# Antibody Fv variants against an archaeal addiction module protein

Target, an addiction module protein from an archaeon: MNKKIRVQDVFKSDLIPPNEINIMEMWLNSRVEKLEKLSDEKLKTLGERDKYSPDSKLAREILYRRNQK

Starting Fv, numbered sequentially along each chain: VH: QVQLVQSGAEVKKPGASVKVSCRASGYTIYDSVTSWVRQAPGQGLEWMGWIYAKYYMADYSQKLQGRVTMTTDTSTNTVYMELRTLQSDDTAVYYCARPNYEKEGEPTHGNMAVWGQGTTVTVSS VL: DVVMTQSPLSLPVTLGQPASISCRSSQSLVNSTGETLLNWFQQGPGQSPRRLIYKVSNRDSGVPDRFSGSGSGTDFTLKISRVEAEDVGVYYCMQSSHEEDTFGGGTKVEIK

This is the structural model for those sequences.
Amino acid sequence: MNKKIRVQDVFKSDLIPPNEINIMEMWLNSRVEKLEKLSDEKLKTLGERDKYSPDSKLAREILYRRNQK
Amino acid sequence: QVQLVQSGAEVKKPGASVKVSCRASGYTIYDSVTSWVRQAPGQGLEWMGWIYAKYYMADYSQKLQGRVTMTTDTSTNTVYMELRTLQSDDTAVYYCARPNYEKEGEPTHGNMAVWGQGTTVTVSS
Amino acid sequence: DVVMTQSPLSLPVTLGQPASISCRSSQSLVNSTGETLLNWFQQGPGQSPRRLIYKVSNRDSGVPDRFSGSGSGTDFTLKISRVEAEDVGVYYCMQSSHEEDTFGGGTKVEIK
């Protein structure tokens, strides 16, 4: 079981309006659940497709954590 | 016509901060990454980081992590780069730049296609 | 970080003659989707950088066809088939295939 990925691991939290933080946390938790099911190959592809997107950043974070054994 | 216009030259003392602006026209900064690059006198180009307001994301070079902050003001279509705790080796021309996109929302085909005119920052005692 | 190494550092060229600039990366620039995000920039004296080439070999709009890029993996080349006086300046390669963008150290093209 990996440690929980936090909003600040993907987003610049000081850029997030305070009233959007809860929505961003819900989005993140949902996306982590979906992306954690992907193979390392699919995560690598997603992480390199558009490095400026949240999904790309999240994929790289998940892959990084998988390789920290 | 896509254009990036930066704020004017600045002279600072060591320990101060500088905040350089980059105003975009011809597109909305919300929908694009903006990168910052600097160039010390007689030296090469050094990547500083990027900001993408749409996604609340920014990334800074490891060398500058902790000293640099990028922000946006979408109402004025302007990106800001602030560098703190200035030293003499921060003397440089600072540029903003953006990619070109083939389609709205598609991955870029290379970065830094459009450049601002540069902002000279001089740090001296 | 991905280190980009350019050679030569200085390239004096006779007008009308070809010029060739090398760029080598410390890691492959081919990503898992098969793209290679290697760019070339030109900076004339006192000017902002101008992108010439993206994705190894694609010329940006308005770039003369005497400029061509080639290469793969870790080794890349920018060629100027016939150097003109307006080509004087410093040329940089830059990779965007990895998390941090990194530039080569530059190659100064001069007319001798």
């Amino acid at each position: 079981m990996n440690k929980k990925i936090r909003v600040q691991d993907v987003f610049k939290s000081d850029l997030i309006p305070p009233n959007e933080i809860n929505i961003m946390e819900m989005w993140l938790n949902s996306r982590v659940e979906k992306l954690e099911k992907l193979s390392d190959e699919k995560l690598k592809t997603l992480g390199e497709r558009d490095k400026y997107s949240p999904d790309s950043k999240l994929a790289r974070e998940i892959l990084y954590r998988r390789n920290q054994k | 016509q896509v254009q990036l216009v930066q704020s004017g030259a600045e002279v600072k003392k060591p320990g101060a901060s500088v905040k350089v602006s980059c105003r975009a026209s011809g597109y909305t900064i919300y929908d694009s990454v903006t990168s910052w690059v600097r160039q010390a006198p007689g030296q090469g180009l050094e990547w500083m980081g990027w900001i993408y307001a749409k996604y609340y994301m920014a990334d800074y070079s490891q060398k500058l992590q902790g000293r640099v902050t990028m922000t946006t003001d979408t109402s004025t279509n302007t990106v800001y780069m602030e560098l703190r705790t200035l030293q003499s080796d921060d003397t440089a021309v600072y540029y903003c730049a953006r990619p070109n996109y083939e389609k709205e929302g598609e991955p870029t085909h290379g970065n830094m296609a459009v450049w601002g005119q540069g902002t000279t920052v001089t740090v001296s005692s | 970080d991905v280190v980009m190494t350019q050679s030569p550092l200085s390239l004096p060229v006779t007008l009308g003659q070809p010029a060739s600039i090398s760029c080598r990366s410390s890691q492959s620039l081919v990503n898992s989707t098969g793209e290679t995000l290697l760019n070339w920039f030109q900076q004339g004296p006192g000017q902002s950088p101008r992108r010439l080439i993206y994705k190894v070999s694609n010329r940006d709009s308005g770039v003369p066809d005497r400029f061509s890029g080639s290469g793969s993996g870790t080794d890349f080349t920018l060629k100027i088939s016939r150097v003109e006086a307006e080509d004087v300046g410093v040329y940089y390669c830059m990779q965007s295939s990895h998390e941090e963008d990194t530039f080569g150290g530059g190659t100064k093209v001069e007319i001798k």

All structures and outcomes here came from computer prediction, and none was measured in an assay.

## Heavy Y55L/A58Y, light D101G

Heavy Y55L/A58Y with light D101G scored far below the starting sequence, which remained the parent. In the parent's CDR-H2, Tyr55 had rested against target Ser53 and Pro54, and Ala58 against Lys12. Light Asp101 in CDR-L3 had formed a salt bridge with target Lys51, which glycine cannot do. The variant could not be placed reliably on the target, so its contacts were unknown.

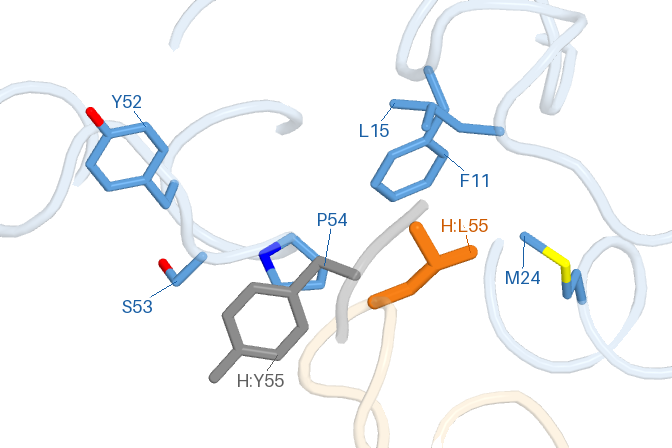
Heavy Y55L near target Tyr52, Ser53 and Pro54, with the old side chain gray, the new one orange and target residues blue. Dashes in these pictures mark polar contacts in a single prediction; only those that persist from model to model count as bonds in the text.

## Heavy Y52N/K103Y, light N31L

With heavy Y52N/K103Y and light N31L, predicted affinity was higher, and this variant became the parent sequence. Heavy Tyr52 in CDR-H2 had packed against the target's own Tyr52, whereas the smaller asparagine hydrogen-bonded to that residue's backbone. Light position 31 in CDR-L1 lay against target Glu48 before and after, and neither residue at heavy 103 in CDR-H3 made lasting contact. The new hydrogen bond was a plausible source of the gain, though it was not tested alone.

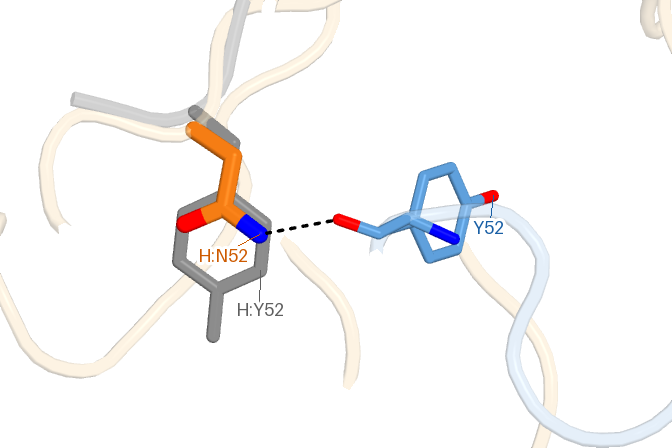
Heavy Y52N beside target Tyr52.

## Heavy E102D/A113Y, light S32T

Heavy E102D/A113Y plus light S32T was predicted to be harmless but no improvement, and was not kept. Both heavy positions, in CDR-H3, lacked stable target contacts before and after. Light Thr32 in CDR-L1 preserved serine's hydrogen bonds to target Thr45 and Glu48 and added packing against Lys44 and Glu48. Elsewhere, heavy Tyr101 met target Tyr52, while hydrogen bonds from heavy Asn111 to Tyr52 and from the light Glu99 backbone to Lys51 disappeared. Gains and losses may have cancelled.

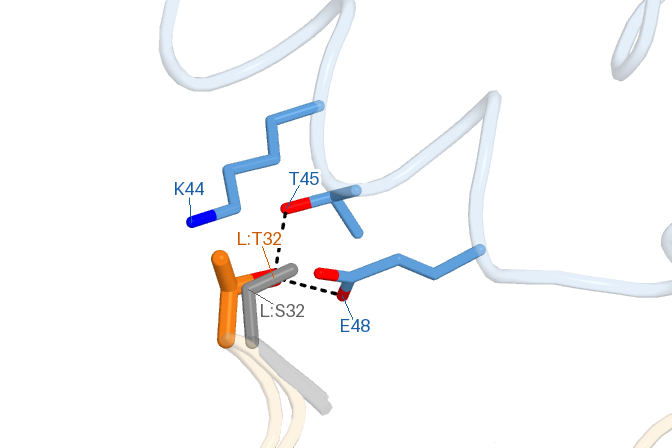
Light S32T with target Lys44, Thr45 and Glu48.

## Heavy W50Y/Y56I, light H98W

Predicted affinity was much lower for heavy W50Y/Y56I with light H98W. Heavy Tyr56 in CDR-H2 had covered target Leu15, Ile16, Pro17 and Met24, hydrogen-bonded to Glu20, and paired its backbone with that of Lys12. Isoleucine retained only the Leu15 contact, probably the main cost. Heavy Tyr50 still lay against target Tyr52, and light Trp98 kept a backbone hydrogen bond to Lys51 while reaching Glu48. New salt bridges from heavy Asp59 to target Lys12 and Lys57 did not compensate.

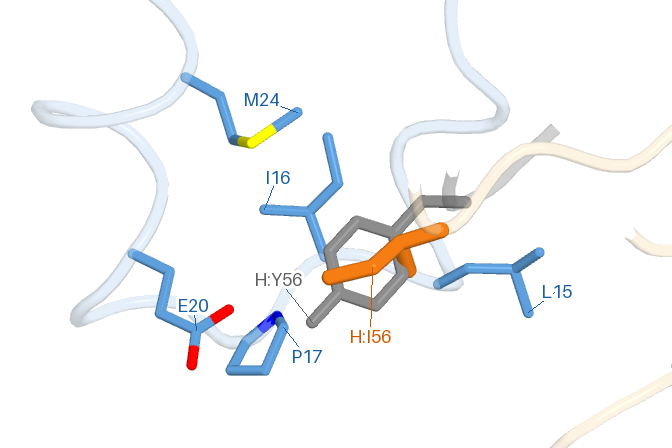
Heavy Y56I among target Leu15, Ile16, Pro17, Glu20 and Met24.

## Heavy Y55L/M57W/N111L

Heavy Y55L/M57W/N111L was predicted to be very harmful. No dependable complex emerged, so only the parent's contacts offered clues. Its heavy Met57 had nestled among target Phe11, Tyr52, Ser53, Pro54 and Lys57, where a rigid tryptophan might not fit. The leucines removed the heavy Tyr55 ring from beside Ser53 and Pro54, and the Asn111 amide that had hydrogen-bonded to target Tyr52.

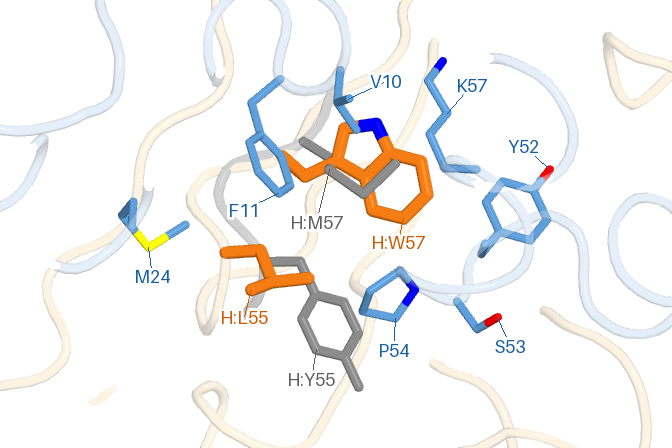
Heavy M57W and Y55L near target Phe11, Tyr52, Ser53, Pro54 and Lys57.

## Heavy Y55I, light S96T/E99P

The variant carrying heavy Y55I and light S96T/E99P scored below the parent sequence. Heavy Ile55 still touched target Ser53 and Pro54, and light Thr96 added a second hydrogen bond to Lys51. Light Pro99 in CDR-L3 merely leaned on target Arg60, giving up glutamate's salt bridges to Lys57 and Arg60 and its backbone hydrogen bond to Lys51. Heavy Asp59 picked up Lys57. Proline's constrained backbone or the missing tyrosine ring could have caused the decline.

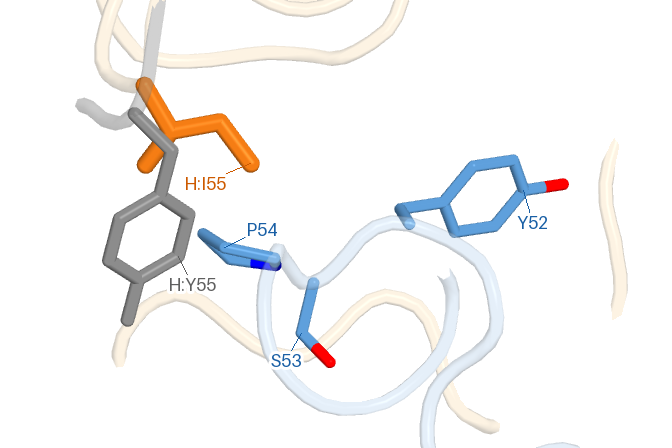
Heavy Y55I next to target Tyr52, Ser53 and Pro54.

## Heavy Y56F/A58S, light D101Y

Combining heavy Y56F/A58S with light D101Y lowered predicted affinity sharply. Heavy Phe56 kept tyrosine's packing and backbone pairing but had no hydroxyl for target Glu20. Heavy Ser58 only grazed Lys12, and light Tyr101 exchanged the Lys51 salt bridge for a hydrogen bond to target Tyr52. A backbone hydrogen bond to Lys51 also shifted from light Glu99 to Ser97. With much of the packing intact, the lost polar interactions were the likelier explanation.

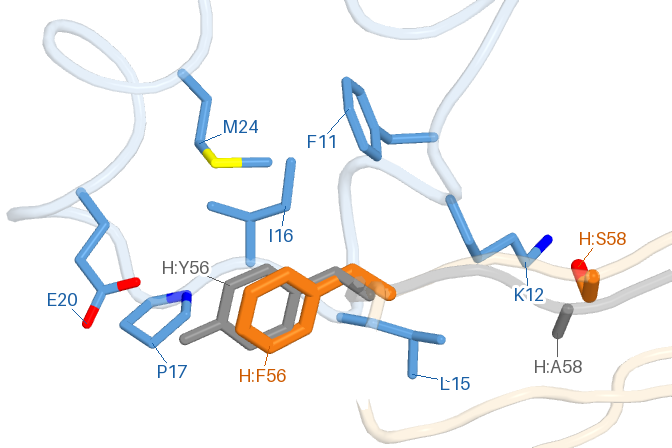
Heavy Y56F and A58S near target Lys12, Leu15, Ile16, Pro17, Glu20 and Met24.

## Heavy Y56S, light L31V/T33R

Heavy Y56S together with light L31V/T33R scored well below the parent sequence. Serine kept the backbone pairing with target Lys12 and touched Leu15, but was too short for Ile16, Pro17, Glu20 and Met24. Light Val31 stayed against Glu48. Light Thr33 had only brushed target Thr45 and Glu48, and its arginine replacement came near Arg49, possibly adding charge repulsion to the lost packing.

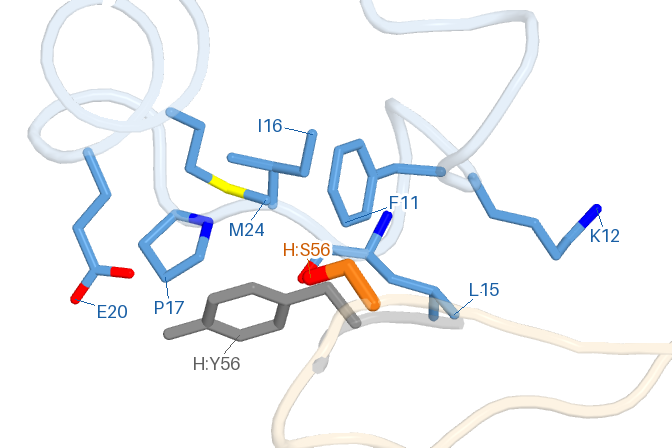
Heavy Y56S facing target Lys12, Leu15, Ile16, Pro17, Glu20 and Met24.

## Heavy N111F, light L31N/S32R

Heavy N111F with light L31N/S32R was predicted to be harmful. Phe111 in CDR-H3 lost the hydrogen bond to target Tyr52 and found no other steady partner. Light Asn31, the starting residue, still packed against Glu48. Light Arg32 reached target Glu41 for a salt bridge and lay along Lys44, Thr45 and Glu48, but of serine's hydrogen bonds only the backbone one to Glu48 survived. The new charge pair apparently did not offset the other changes.

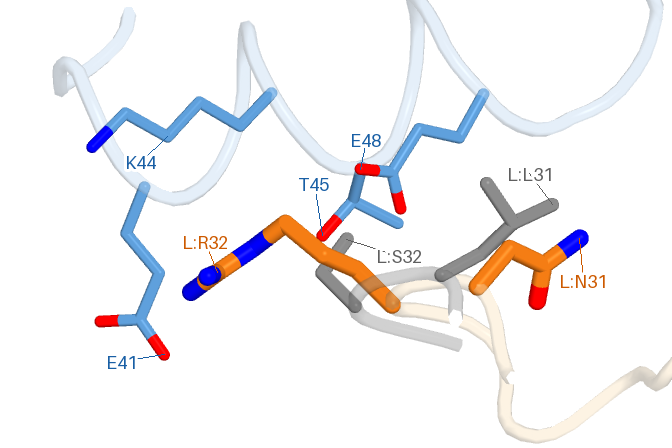
Light S32R and L31N with target Glu41, Lys44, Thr45 and Glu48.

## Light T33S/E99K/D101H

For light T33S/E99K/D101H, predicted affinity fell far below the parent's, and the position of the Fv on the target was uncertain. Thr33 had made little contact, but Glu99 had paired with target Lys57 and Arg60, and Asp101 with Lys51. Removing both acids and introducing a lysine probably left CDR-L3 poorly matched to this positively charged surface.

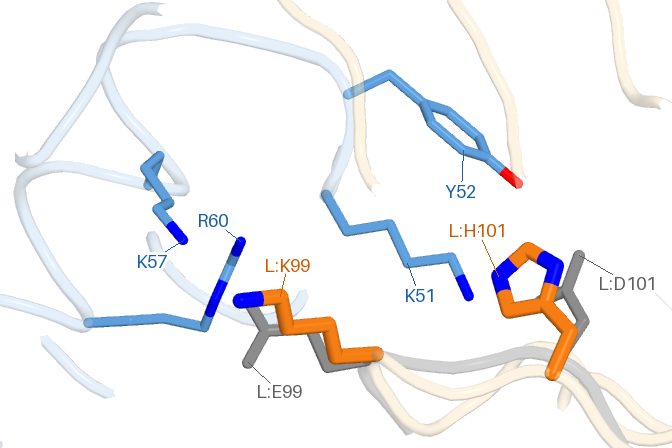
Light E99K and D101H laid onto the parent's pose, near target Lys51, Tyr52, Lys57 and Arg60.

## Heavy Y30R, light S32T/E99V

Heavy Y30R with light S32T/E99V was predicted to be helpful and was adopted as the parent sequence. Heavy position 30 in CDR-H1 had no persistent target contact either way. Light Thr32 again kept the hydrogen bonds to Thr45 and Glu48 while packing against Lys44 and Glu48. Light Val99 gave up both salt bridges but rested on target Arg60 and, unlike proline, preserved the backbone hydrogen bond to Lys51. An acid was therefore dispensable here. Since S32T had also appeared in a neutral variant, the contacts did not settle which replacement helped.

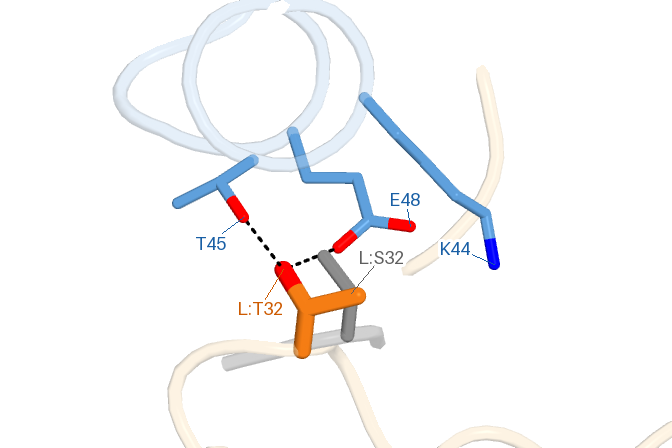
Light S32T alongside target Lys44, Thr45 and Glu48.

## Heavy N52Y/Y56F, light L31V

Heavy N52Y/Y56F plus light L31V scored far below the new parent sequence. Restoring heavy Tyr52 traded the hydrogen bond to the target Tyr52 backbone for packing, and light Val31 lost steady contact with Glu48. Heavy Phe56 kept its nonpolar neighbors and added target Phe11, yet again lacked the Glu20 hydrogen bond. Both phenylalanine variants thus pointed to a role for the hydroxyl, although neither isolated it.

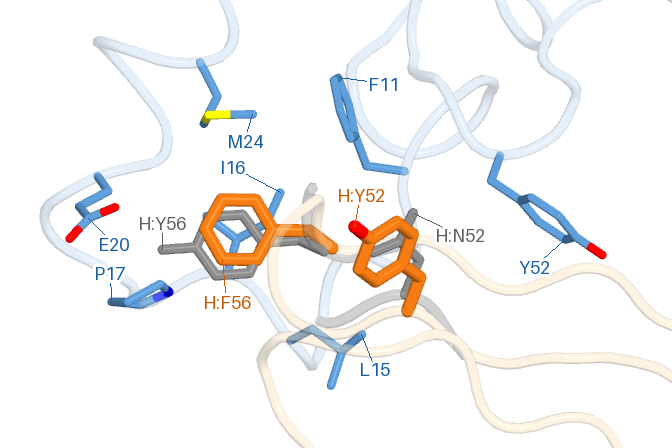
Heavy Y56F and N52Y near target Phe11, Leu15, Glu20, Met24 and Tyr52.

## Heavy I51Y/Y55N/Y56V

The CDR-H2 replacements I51Y/Y55N/Y56V gave much lower predicted affinity. Heavy Tyr51 touched target Leu15 as isoleucine had, but Asn55 kept only Pro54. Val56 held on to Lys12, Leu15 and Ile16 while losing Pro17, Glu20 and Met24. Target Tyr52 also lost heavy Met57 as a neighbor and gained Pro107. Shrinking two adjacent aromatic residues probably left too much of this surface uncovered.

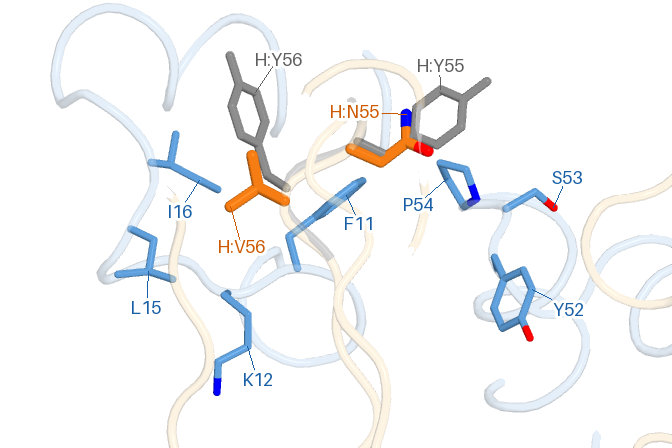
Heavy Y56V and Y55N near target Lys12, Leu15, Ile16, Ser53 and Pro54.

## Heavy Y55K/Y56K/N111A

Heavy Y55K/Y56K/N111A scored below the parent sequence. Heavy Lys55 left target Ser53 and Pro54 for a salt bridge with Asp50. Heavy Lys56 kept the backbone pairing, packed against Leu15, Ile16 and Met24, and formed a salt bridge with Glu20. Both heavy Ala111 and the unchanged Asn52 lacked the parent's hydrogen bonds to target Tyr52. The drop was milder than in the other position 56 variants, perhaps because lysine supplied both a long nonpolar stem and a partner for Glu20.

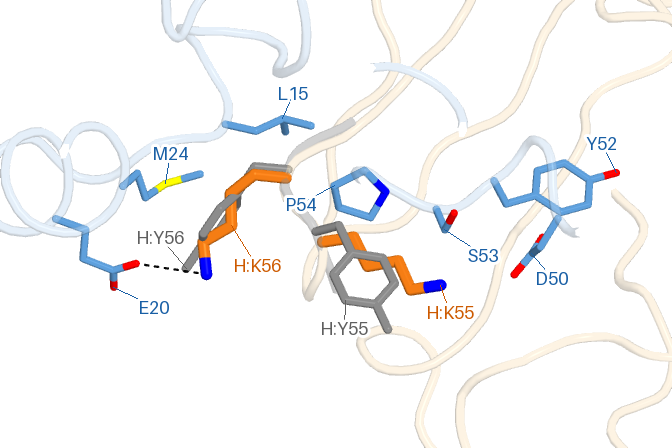
Heavy Y56K and Y55K with target Leu15, Glu20, Met24, Asp50, Ser53 and Pro54.

## Heavy V33E/D59E/P107F

Heavy V33E/D59E/P107F was predicted to be strongly harmful. Glu33 in CDR-H1 packed against target Tyr52 as valine had, and Glu59 extended aspartate's Lys57 salt bridge to Arg60 as well. Phe107 only skimmed target Arg49 and Asp50, little more than proline had done, while heavy His109 gained contact with Tyr52. These contacts did not explain the loss, though burying a charge at position 33 was one possibility.

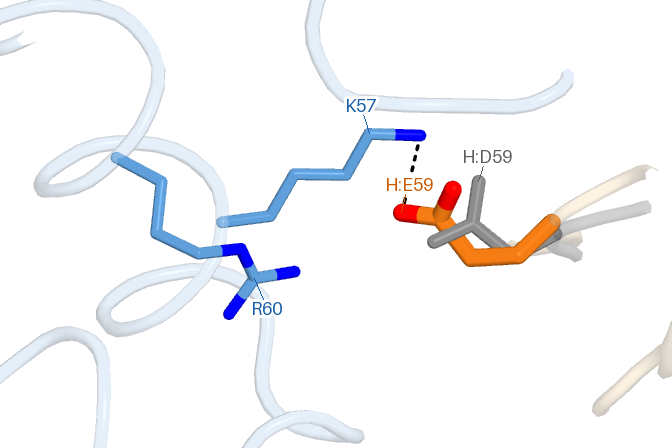
Heavy D59E with target Lys57 and Arg60.

## Resulting design

The best design carried heavy Y30R/Y52N/K103Y and light N31L/S32T/E99V. It scored far above the starting sequence, with a confidently predicted interface.

Final Fv: VH: QVQLVQSGAEVKKPGASVKVSCRASGYTIRDSVTSWVRQAPGQGLEWMGWINAKYYMADYSQKLQGRVTMTTDTSTNTVYMELRTLQSDDTAVYYCARPNYEYEGEPTHGNMAVWGQGTTVTVSS VL: DVVMTQSPLSLPVTLGQPASISCRSSQSLVLTTGETLLNWFQQGPGQSPRRLIYKVSNRDSGVPDRFSGSGSGTDFTLKISRVEAEDVGVYYCMQSSHVEDTFGGGTKVEIK

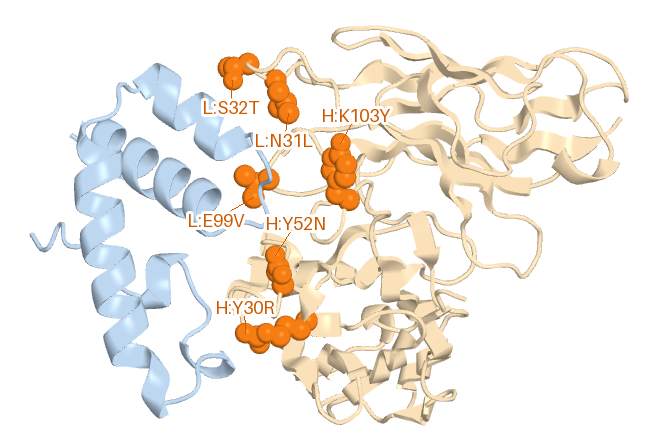
The whole final complex, with the target pale blue, the binder pale orange and side chains that differ from the start as orange spheres.

## What the predictions favored

Because replacements came in groups, these preferences were inferences. CDR-H2 carried much of the interface. The predictions favored tyrosine at heavy 56, with a ring for target Leu15, Ile16, Pro17 and Met24 and a hydroxyl for Glu20. They also favored heavy Tyr55 against Ser53 and Pro54, and flexible Met57 beside Phe11. Target Tyr52 was best served by packing from heavy Val33 and Trp50 and hydrogen bonds from Asn52 and Asn111.

On the light chain, the preferred arrangement was leucine at 31 against target Glu48, a small hydroxyl residue at 32 for Thr45 and Glu48, and Asp101 with the CDR-L3 backbone holding Lys51. Position 99 accepted uncharged valine.

The changes to avoid were replacing either heavy Tyr55 or Tyr56, removing light Asp101, putting a nonpolar residue at heavy 111, and placing positive charge near target Arg49, Lys57 or Arg60. Extra salt bridges did not rescue variants that gave up established packing and hydrogen bonds.